Client: The target is the bacterial ribonuclease VapC. Where does the minibinder sit on it?

The target sequence is: MLSGPVFVDTWGWIALGHRKDARHREAAEYYRSLSRIGERIYTSDYVLDETITFIFRRENFDEASRFASAIIAAASSGYINIERINPERFAAAWDLRVSLKDKARISFTDLTSMIVMKERKVTNVLTEDKHFAEVGLGFQLVP

The starting binder, 73 residues long, is: SPALVAASRRVAERVEEIARERGEPQYSGAGYILYLAAKALADRVEASGSDDPEELARVAEIIRMLESIVASL

Computed backbone of the complex, before any changes:
Amino acid sequence: MLSGPVFVDTWGWIALGHRKDARHREAAEYYRSLSRIGERIYTSDYVLDETITFIFRRENFDEASRFASAIIAAASSGYINIERINPERFAAAWDLRVSLKDKARISFTDLTSMIVMKERKVTNVLTEDKHFAEVGLGFQLVP
Amino acid sequence: SPALVAASRRVAERVEEIARERGEPQYSGAGYILYLAAKALADRVEASGSDDPEELARVAEIIRMLESIVASL
Repeated sequence: MLSGPVFVDTWGWIALGHRKDARHREAAEYYRSLSRIGERIYTSDYVLDETITFIFRRENFDEASRFASAIIAAASSGYINIERINPERFAAAWDLRVSLKDKARISFTDLTSMIVMKERKVTNVLTEDKHFAEVGLGFQLVP
Repeated sequence: SPALVAASRRVAERVEEIARERGEPQYSGAGYILYLAAKALADRVEASGSDDPEELARVAEIIRMLESIVASL
């Protein structure tokens, strides 16, 4: 089982929060294993914006609200680190976009995630989005 | 503070109880995140051993928030 801090992407949150998702079992077990060893969990406000938007469109209001509130509570406990995409990170993500001319399909949110991961020295990303591995910046998809 | 450790662990236990009642013991969105957050908080408070009143107040507030969300499940 891979150890070290992890960045949770939108796909990761959906897999964790949406129990009918085919990937739920593996994502949940990976996430639980990090808790046992005390590893840091990272995400960003841009990722949460996408996640919350998606969940409220797919779940009833009460379930979506509980999911978002749980993330906020976990952040307050220090378990989840919600990284802000400030103007400096935004600009760096734009520079990354320009440097990856052949990867135009990578979302801007994914680029901001990659900037956060570089800054925090996080190489594991909980996602199925192969763009993270394909950019050649040392990121590894987990589980 | 042993009392705060116990309170945080009780939150995690309550989430597990709810999951069993609903037939979703290891798979739920909010419940799973709350379970992990409560366990992580308990472990950190136990490891810290801090008597700092401000830190203890913050922990108590976080526990109250977790309890409130669990009660809404």

Consultant: It covers a mostly helical face. Target Ala70, Ala73 and Ala74 form a nonpolar patch, accompanied by the aromatic Tyr31, Phe67 and Tyr79 and the charged Arg19, Arg32 and Arg66. The binder meets this site with helices 2 and 3 and the loop before helix 2. All structures and binding effects here are computed, and none is measured.

Client: Is complex formation favoured or disfavoured by editing binder Met65 to Gln?

Consultant: Neither, by prediction, so the starting design remains the incumbent. Met65, on helix 3, rests against target Ala73, whereas glutamine only grazes target Ser76. A backbone hydrogen bond also appears between binder Gly29 and target Gly17, with no net benefit.

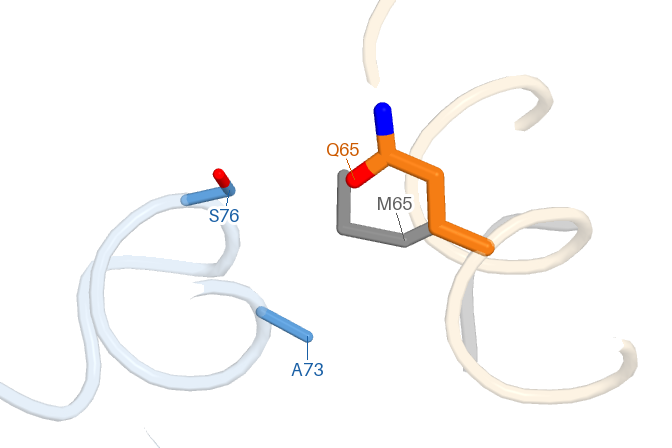
Met65 to Gln, with the old side chain gray, the new one orange, and target Ala73 and Ser76 blue. Here and below, any dashes link polar atoms that lie close in one sampled model; some don't hold up in repeat predictions, and the text doesn't count them.

Client: Leu73 to Asp: keep or toss, binding-wise?

Consultant: Toss; predicted binding worsens. Leu73, at the binder's C terminus, only brushes target Arg66, and the aspartate variant cannot be placed reliably. An acid near an arginine sounds attractive, and so faint an original contact does not explain the loss.

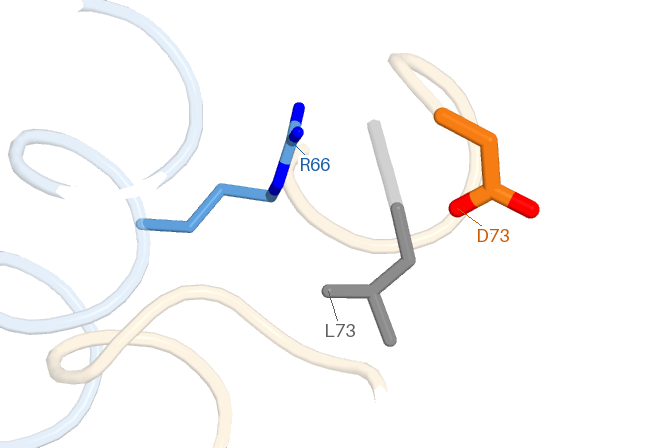
Leu73 to Asp beside target Arg66, with the variant laid onto the incumbent's pose.

Client: What would you expect from Met65 to Phe?

Consultant: Expect roughly unchanged binding, so methionine stays. The ring keeps the contact with target Ala73 and reaches target Ile72, while binder Tyr27 settles against target Arg32. Touching more of the target need not improve a design.

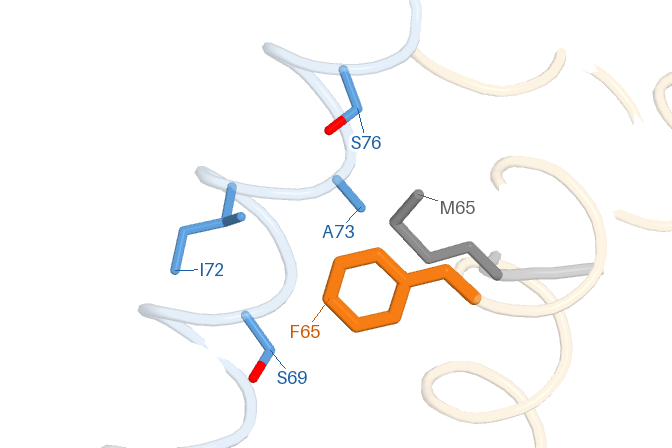
Met65 to Phe with target Ser69, Ile72, Ala73 and Ser76.

Client: Rate Glu24 to Tyr as positive, negative or null for affinity.

Consultant: Negative, the predictions say. Glu24, in the loop before helix 2, forms a salt bridge with target Arg19. With tyrosine, no dependable binding arrangement emerges, plausibly because a neutral ring cannot replace that charge pairing.

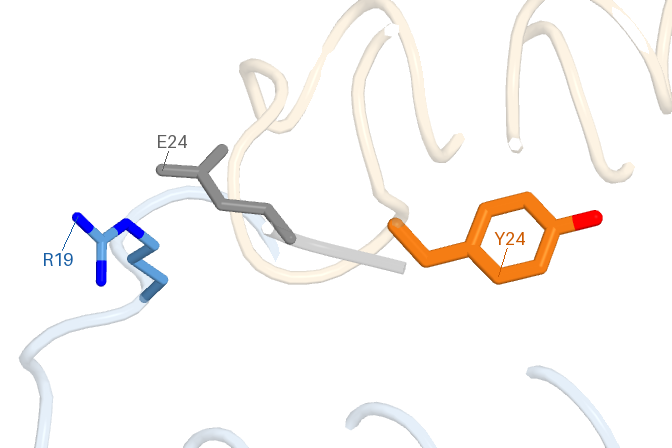
Glu24 to Tyr near target Arg19, with the variant superimposed on the incumbent's pose.

Client: True or false: Leu36 to Glu would cost the binder some binding.

Consultant: False; modelled binding is retained, though without a gain leucine stays. On helix 2, it lies against target Tyr31, Arg32, Ser35 and Tyr79. Glutamate gives up the Tyr31 contact, keeps the others and hydrogen bonds to target Ser35, which may be an even trade.

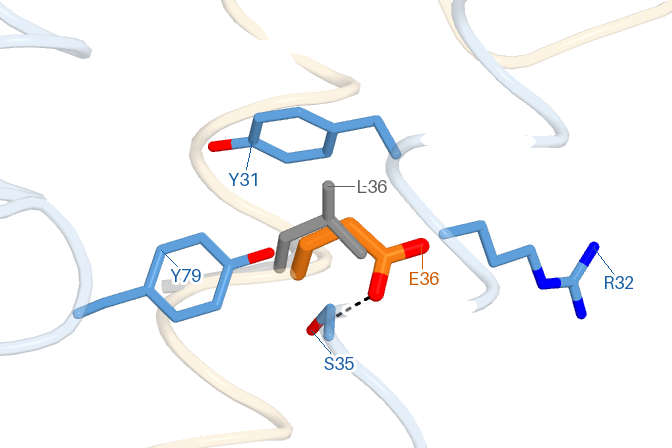
Leu36 to Glu among target Tyr31, Arg32, Ser35 and Tyr79.

Client: Does Leu34 to Phe favour or disfavour the complex?

Consultant: It is predicted to disfavour it heavily. Leu34, on helix 2, sits against target Ala70, and the phenylalanine variant finds no convincing fit. There is probably too little room between the helices for a rigid ring.

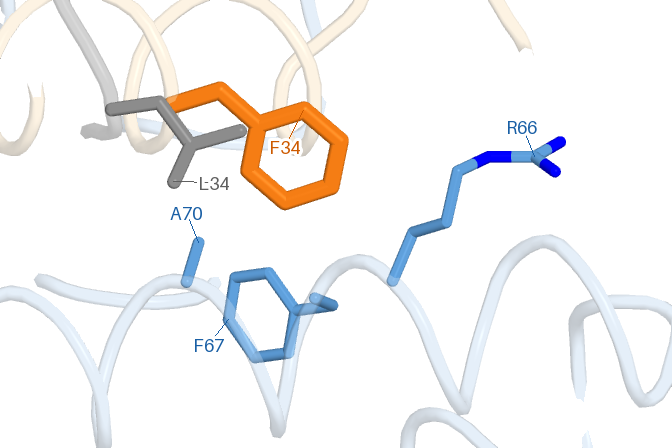
Leu34 to Phe with target Arg66, Phe67 and Ala70.

Client: Keep or toss Leu66 to Phe?

Consultant: Keep; computed binding improves, and this variant becomes the incumbent. Leu66, on helix 3, hardly reaches target Ala73, while phenylalanine lies properly against it. The larger side chain seems to close a gap, covering the alanine's methyl group with nonpolar surface.

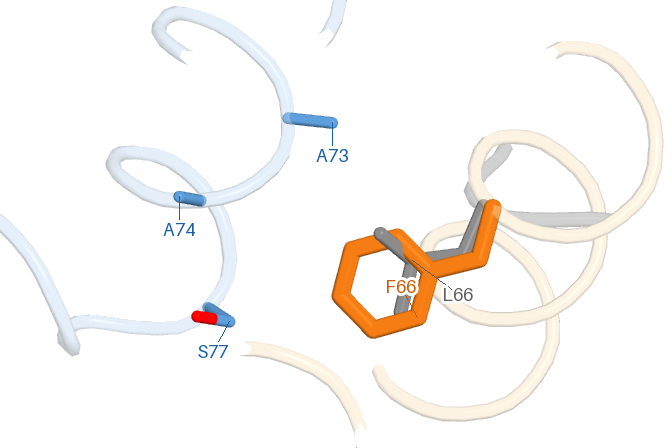
Leu66 to Phe with target Ala73, Ala74 and Ser77.

Client: What should I expect if Ala37 to Ile is applied?

Consultant: Expect much weaker binding. Ala37, on helix 2, nestles against target Ala74 and Tyr79, and with isoleucine the binder has no reliable placement. The likely reason is that the surfaces approach closely enough to admit little more than a methyl group.

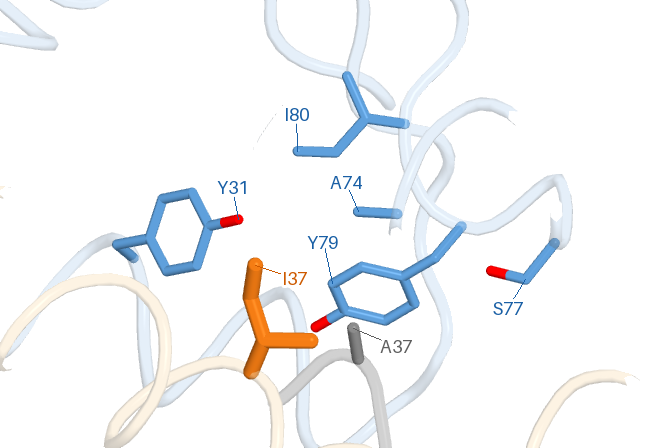
Ala37 to Ile among target Tyr31, Ala74, Ser77, Tyr79 and Ile80.

Client: Is Ala40 to Asp positive, negative or null for affinity?

Consultant: Positive, by prediction, so Asp40 joins Phe66 in the incumbent. Alanine at this helix 2 position touches target Tyr79. Aspartate preserves that contact and adds a salt bridge to target Arg40, which probably accounts for the gain.

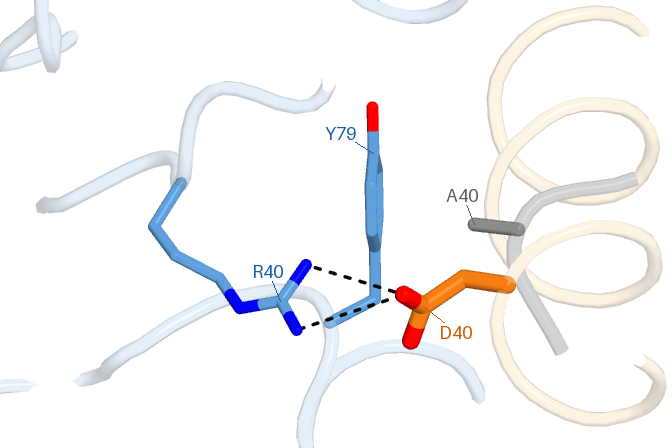
Binder Ala40 to Asp with target Arg40 and Tyr79.

Client: True or false: Arg44 to Pro would sacrifice some binding.

Consultant: True, and the predicted loss is large. Arg44, on helix 2, hydrogen bonds to the backbone of target Ser77, despite lying near the like charge of target Arg40. The proline variant yields no trustworthy complex. Proline cannot donate that bond and tends to disrupt helices, and either effect could be responsible.

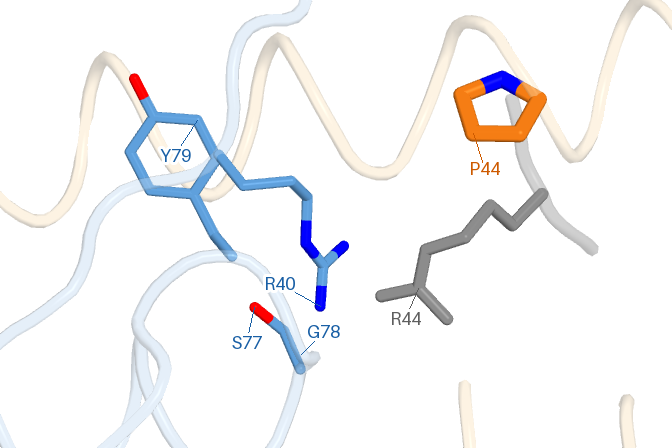
Arg44 to Pro with target Arg40, Ser77, Gly78 and Tyr79.

Client: On the present incumbent, is complex formation favoured or disfavoured by Met65 to Gln?

Consultant: Neither; modelled formation is again about the same, and methionine stays. Its packing against target Ala73 gives way to glancing contacts with target Ala73 and Ser76, suggesting that little depends on this side chain.

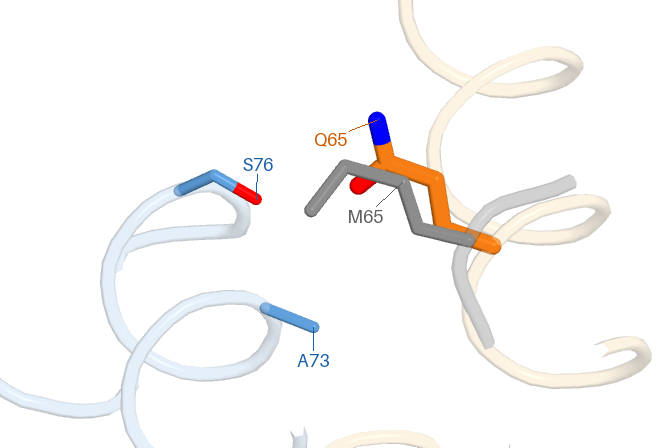
Met65 to Gln beside target Ala73 and Ser76.

Client: Leu34 to Trp: keep or toss?

Consultant: Toss; predicted binding falls sharply. Leucine fits against target Ala70, but tryptophan leaves the binder without a well-defined position. Together with the phenylalanine variant, this points to a space too tight for aromatic bulk.

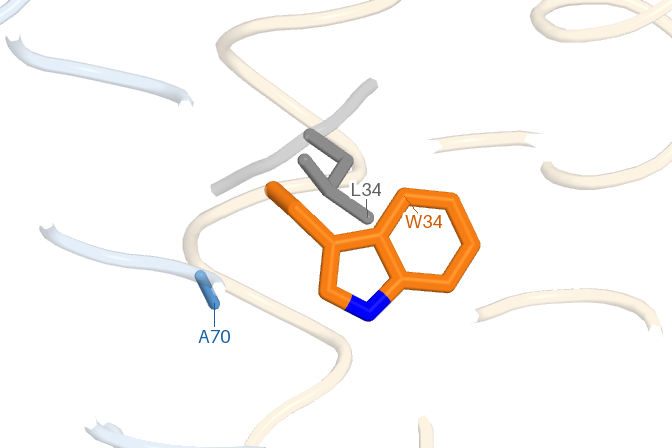
Leu34 to Trp beside target Ala70.

Client: What would you expect with Ala3 to Glu?

Consultant: Expect about the same binding, so the incumbent stands. Position 3 is on binder helix 1, and neither residue makes a lasting contact with the target. The added charge has no evident partner there.

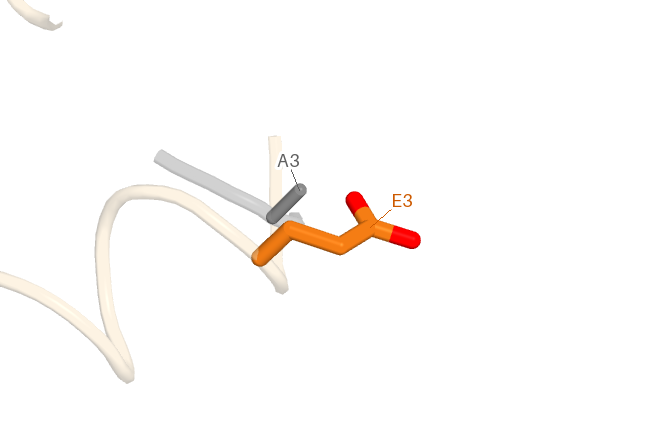
Ala3 to Glu, with no target residue close enough to be drawn.

Client: How do you rate Ala30 to Ile for affinity?

Consultant: Negative, as computed. Ala30, early in helix 2, rests on target Arg66. Isoleucine contacts target Phe67 instead, and binder Ile33 loses touch with target Ile71. The extra bulk appears to make its own contact at the expense of a neighbour's fit.

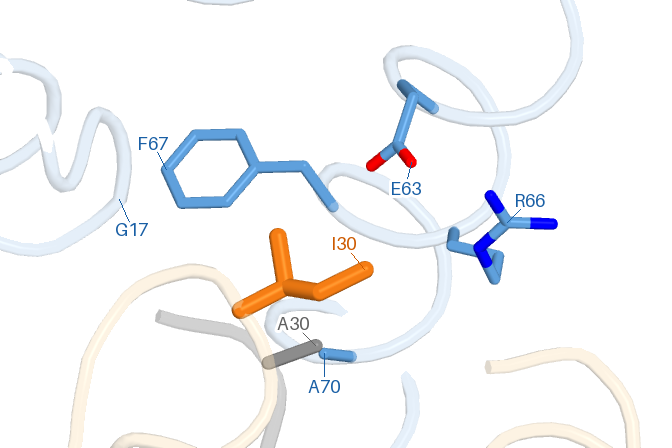
Ala30 to Ile with target Gly17, Glu63, Arg66, Phe67 and Ala70.

Client: True or false: Ala37 to Met would cost some binding.

Consultant: True; a great deal of predicted binding is lost. Methionine keeps target Ala74 and exchanges target Tyr79 for Tyr31, but the binder shifts. Binder Ala30 gains a backbone hydrogen bond to target Glu63 and a contact with target Phe67. Binder Tyr32 picks up target His24 while losing target Tyr31 and its bond to the backbone of target Arg32, and binder Ile33 leaves target Ala70. Even a flexible side chain seems too large here.

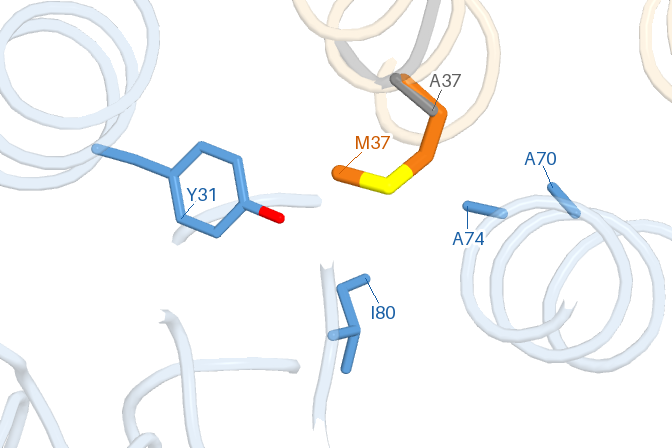
Ala37 to Met with target Tyr31, Ala70, Ala74 and Ile80, the old binder laid onto the new pose.

Client: Is the complex favoured or disfavoured by Phe66 to Met?

Consultant: Neither, in the predictions, so binder Phe66 is retained. The ring lies against target Ala73, while methionine only skims target Ala73 and Ser77. Leucine's contact is similarly light, so the contacts don't explain why methionine holds up.

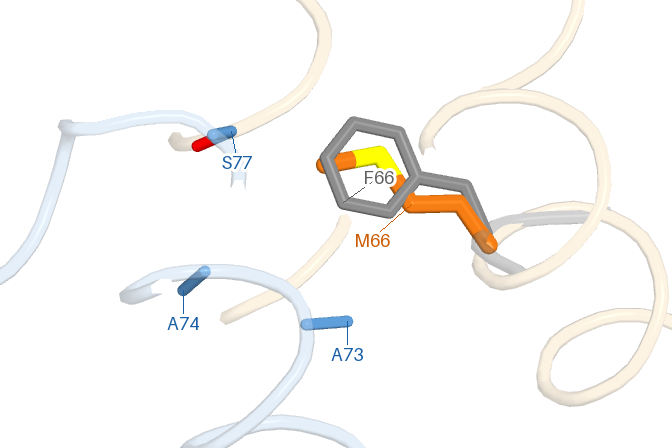
Phe66 to Met with target Ala73, Ala74 and Ser77.

Client: Binding-wise, do I keep or toss Ser72 to Gln?

Consultant: Either; computed binding is essentially unaffected, and serine stays. Near the end of helix 3, both residues touch target Arg66 and hydrogen bond to it through their own backbone. That presumably makes the choice of side chain less important.

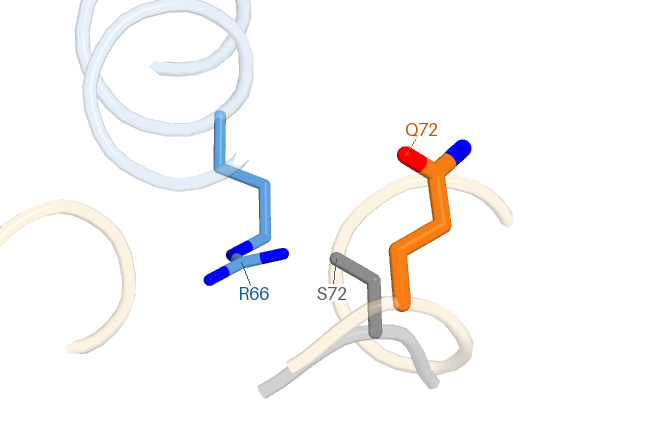
Ser72 to Gln beside target Arg66.

Client: What would you expect if Leu34 to Val were tested against the target?

Consultant: Expect stronger binding, probably; Val34 enters the incumbent. Valine still contacts target Ala70, and binder Ile69 now reaches that alanine too, although binder Tyr32 loses its hydrogen bond to the backbone of target Arg32. A smaller residue may let helix 3 settle closer, which fits the poor showing of both aromatics.

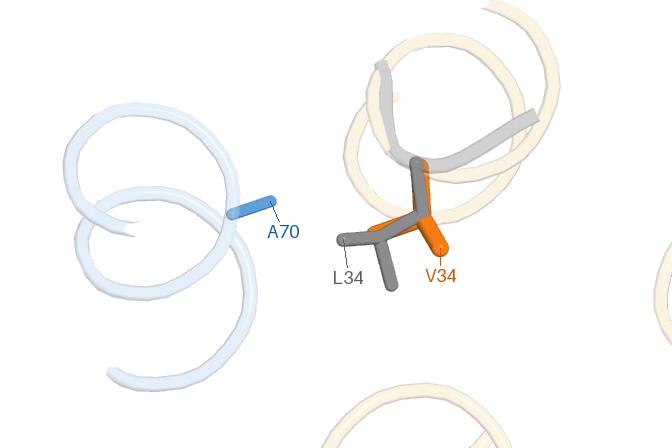
Leu34 to Val beside target Ala70.

Client: Rate binder Tyr32 to Leu: positive, negative or null?

Consultant: Positive for predicted affinity, and it is carried forward. On helix 2, tyrosine touches target Ala28 and Arg32 and hydrogen bonds to the latter. Leucine forfeits that bond but keeps both contacts and adds target Tyr31. Binder Gly29 gains a backbone hydrogen bond with target Leu16, and binder Leu36 trades target Ser35 for Arg32. A snugger nonpolar fit seems to outweigh the lost hydroxyl.

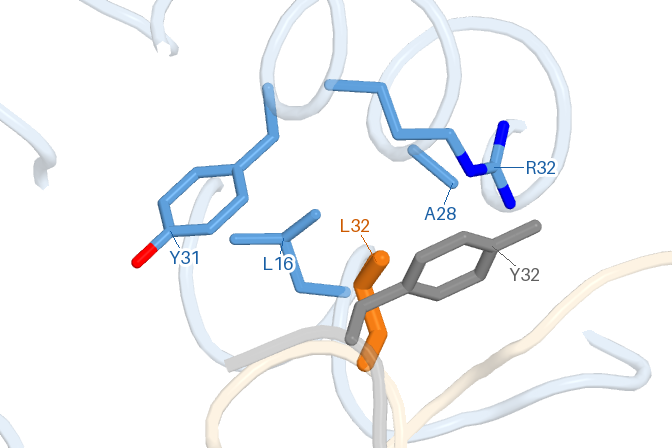
Binder Tyr32 to Leu with target Leu16, Ala28, Tyr31 and Arg32.

Client: Which design is best overall?

Consultant: The one combining Leu66 to Phe, Ala40 to Asp, Leu34 to Val and Tyr32 to Leu. It is predicted to bind far better than the start, with a confidently modelled interface.

Its sequence is: SPALVAASRRVAERVEEIARERGEPQYSGAGLIVYLAAKDLADRVEASGSDDPEELARVAEIIRMFESIVASL

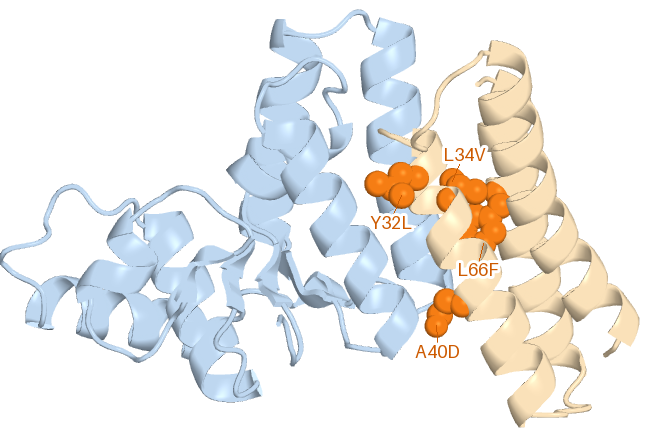
The whole final complex, with the target pale blue, the binder pale orange and the side chains that differ from the start as orange spheres.

Client: So what does this target want from a binder?

Consultant: The predictions favour a compact, nonpolar face on helix 2. That means alanine at binder positions 30 and 37, valine at 34 against target Ala70, and leucine at 32 against target Ala28, Tyr31 and Arg32. Binder Ile33 contacts target Trp13, Tyr31, Phe67, Ala70 and Ile71, so it looks central, though no variant tests it. Helix 3 has more room, and binder Phe66 serves better than leucine over target Ala73, with methionine about as good as the ring.

Around that core, they favour binder Glu24 paired with target Arg19, and binder Arg44 bonded to the backbone of target Ser77. Aspartate is preferred to alanine at binder position 40, although its salt bridge is absent from the final model, where it still touches target Tyr79. Binder positions 3, 36, 65 and 72 tolerate the edits tried.

The predictions argue against tyrosine at binder position 24, aspartate at 73 and isoleucine at 30, and most strongly against aromatic rings at 34, larger side chains at 37 and proline at 44.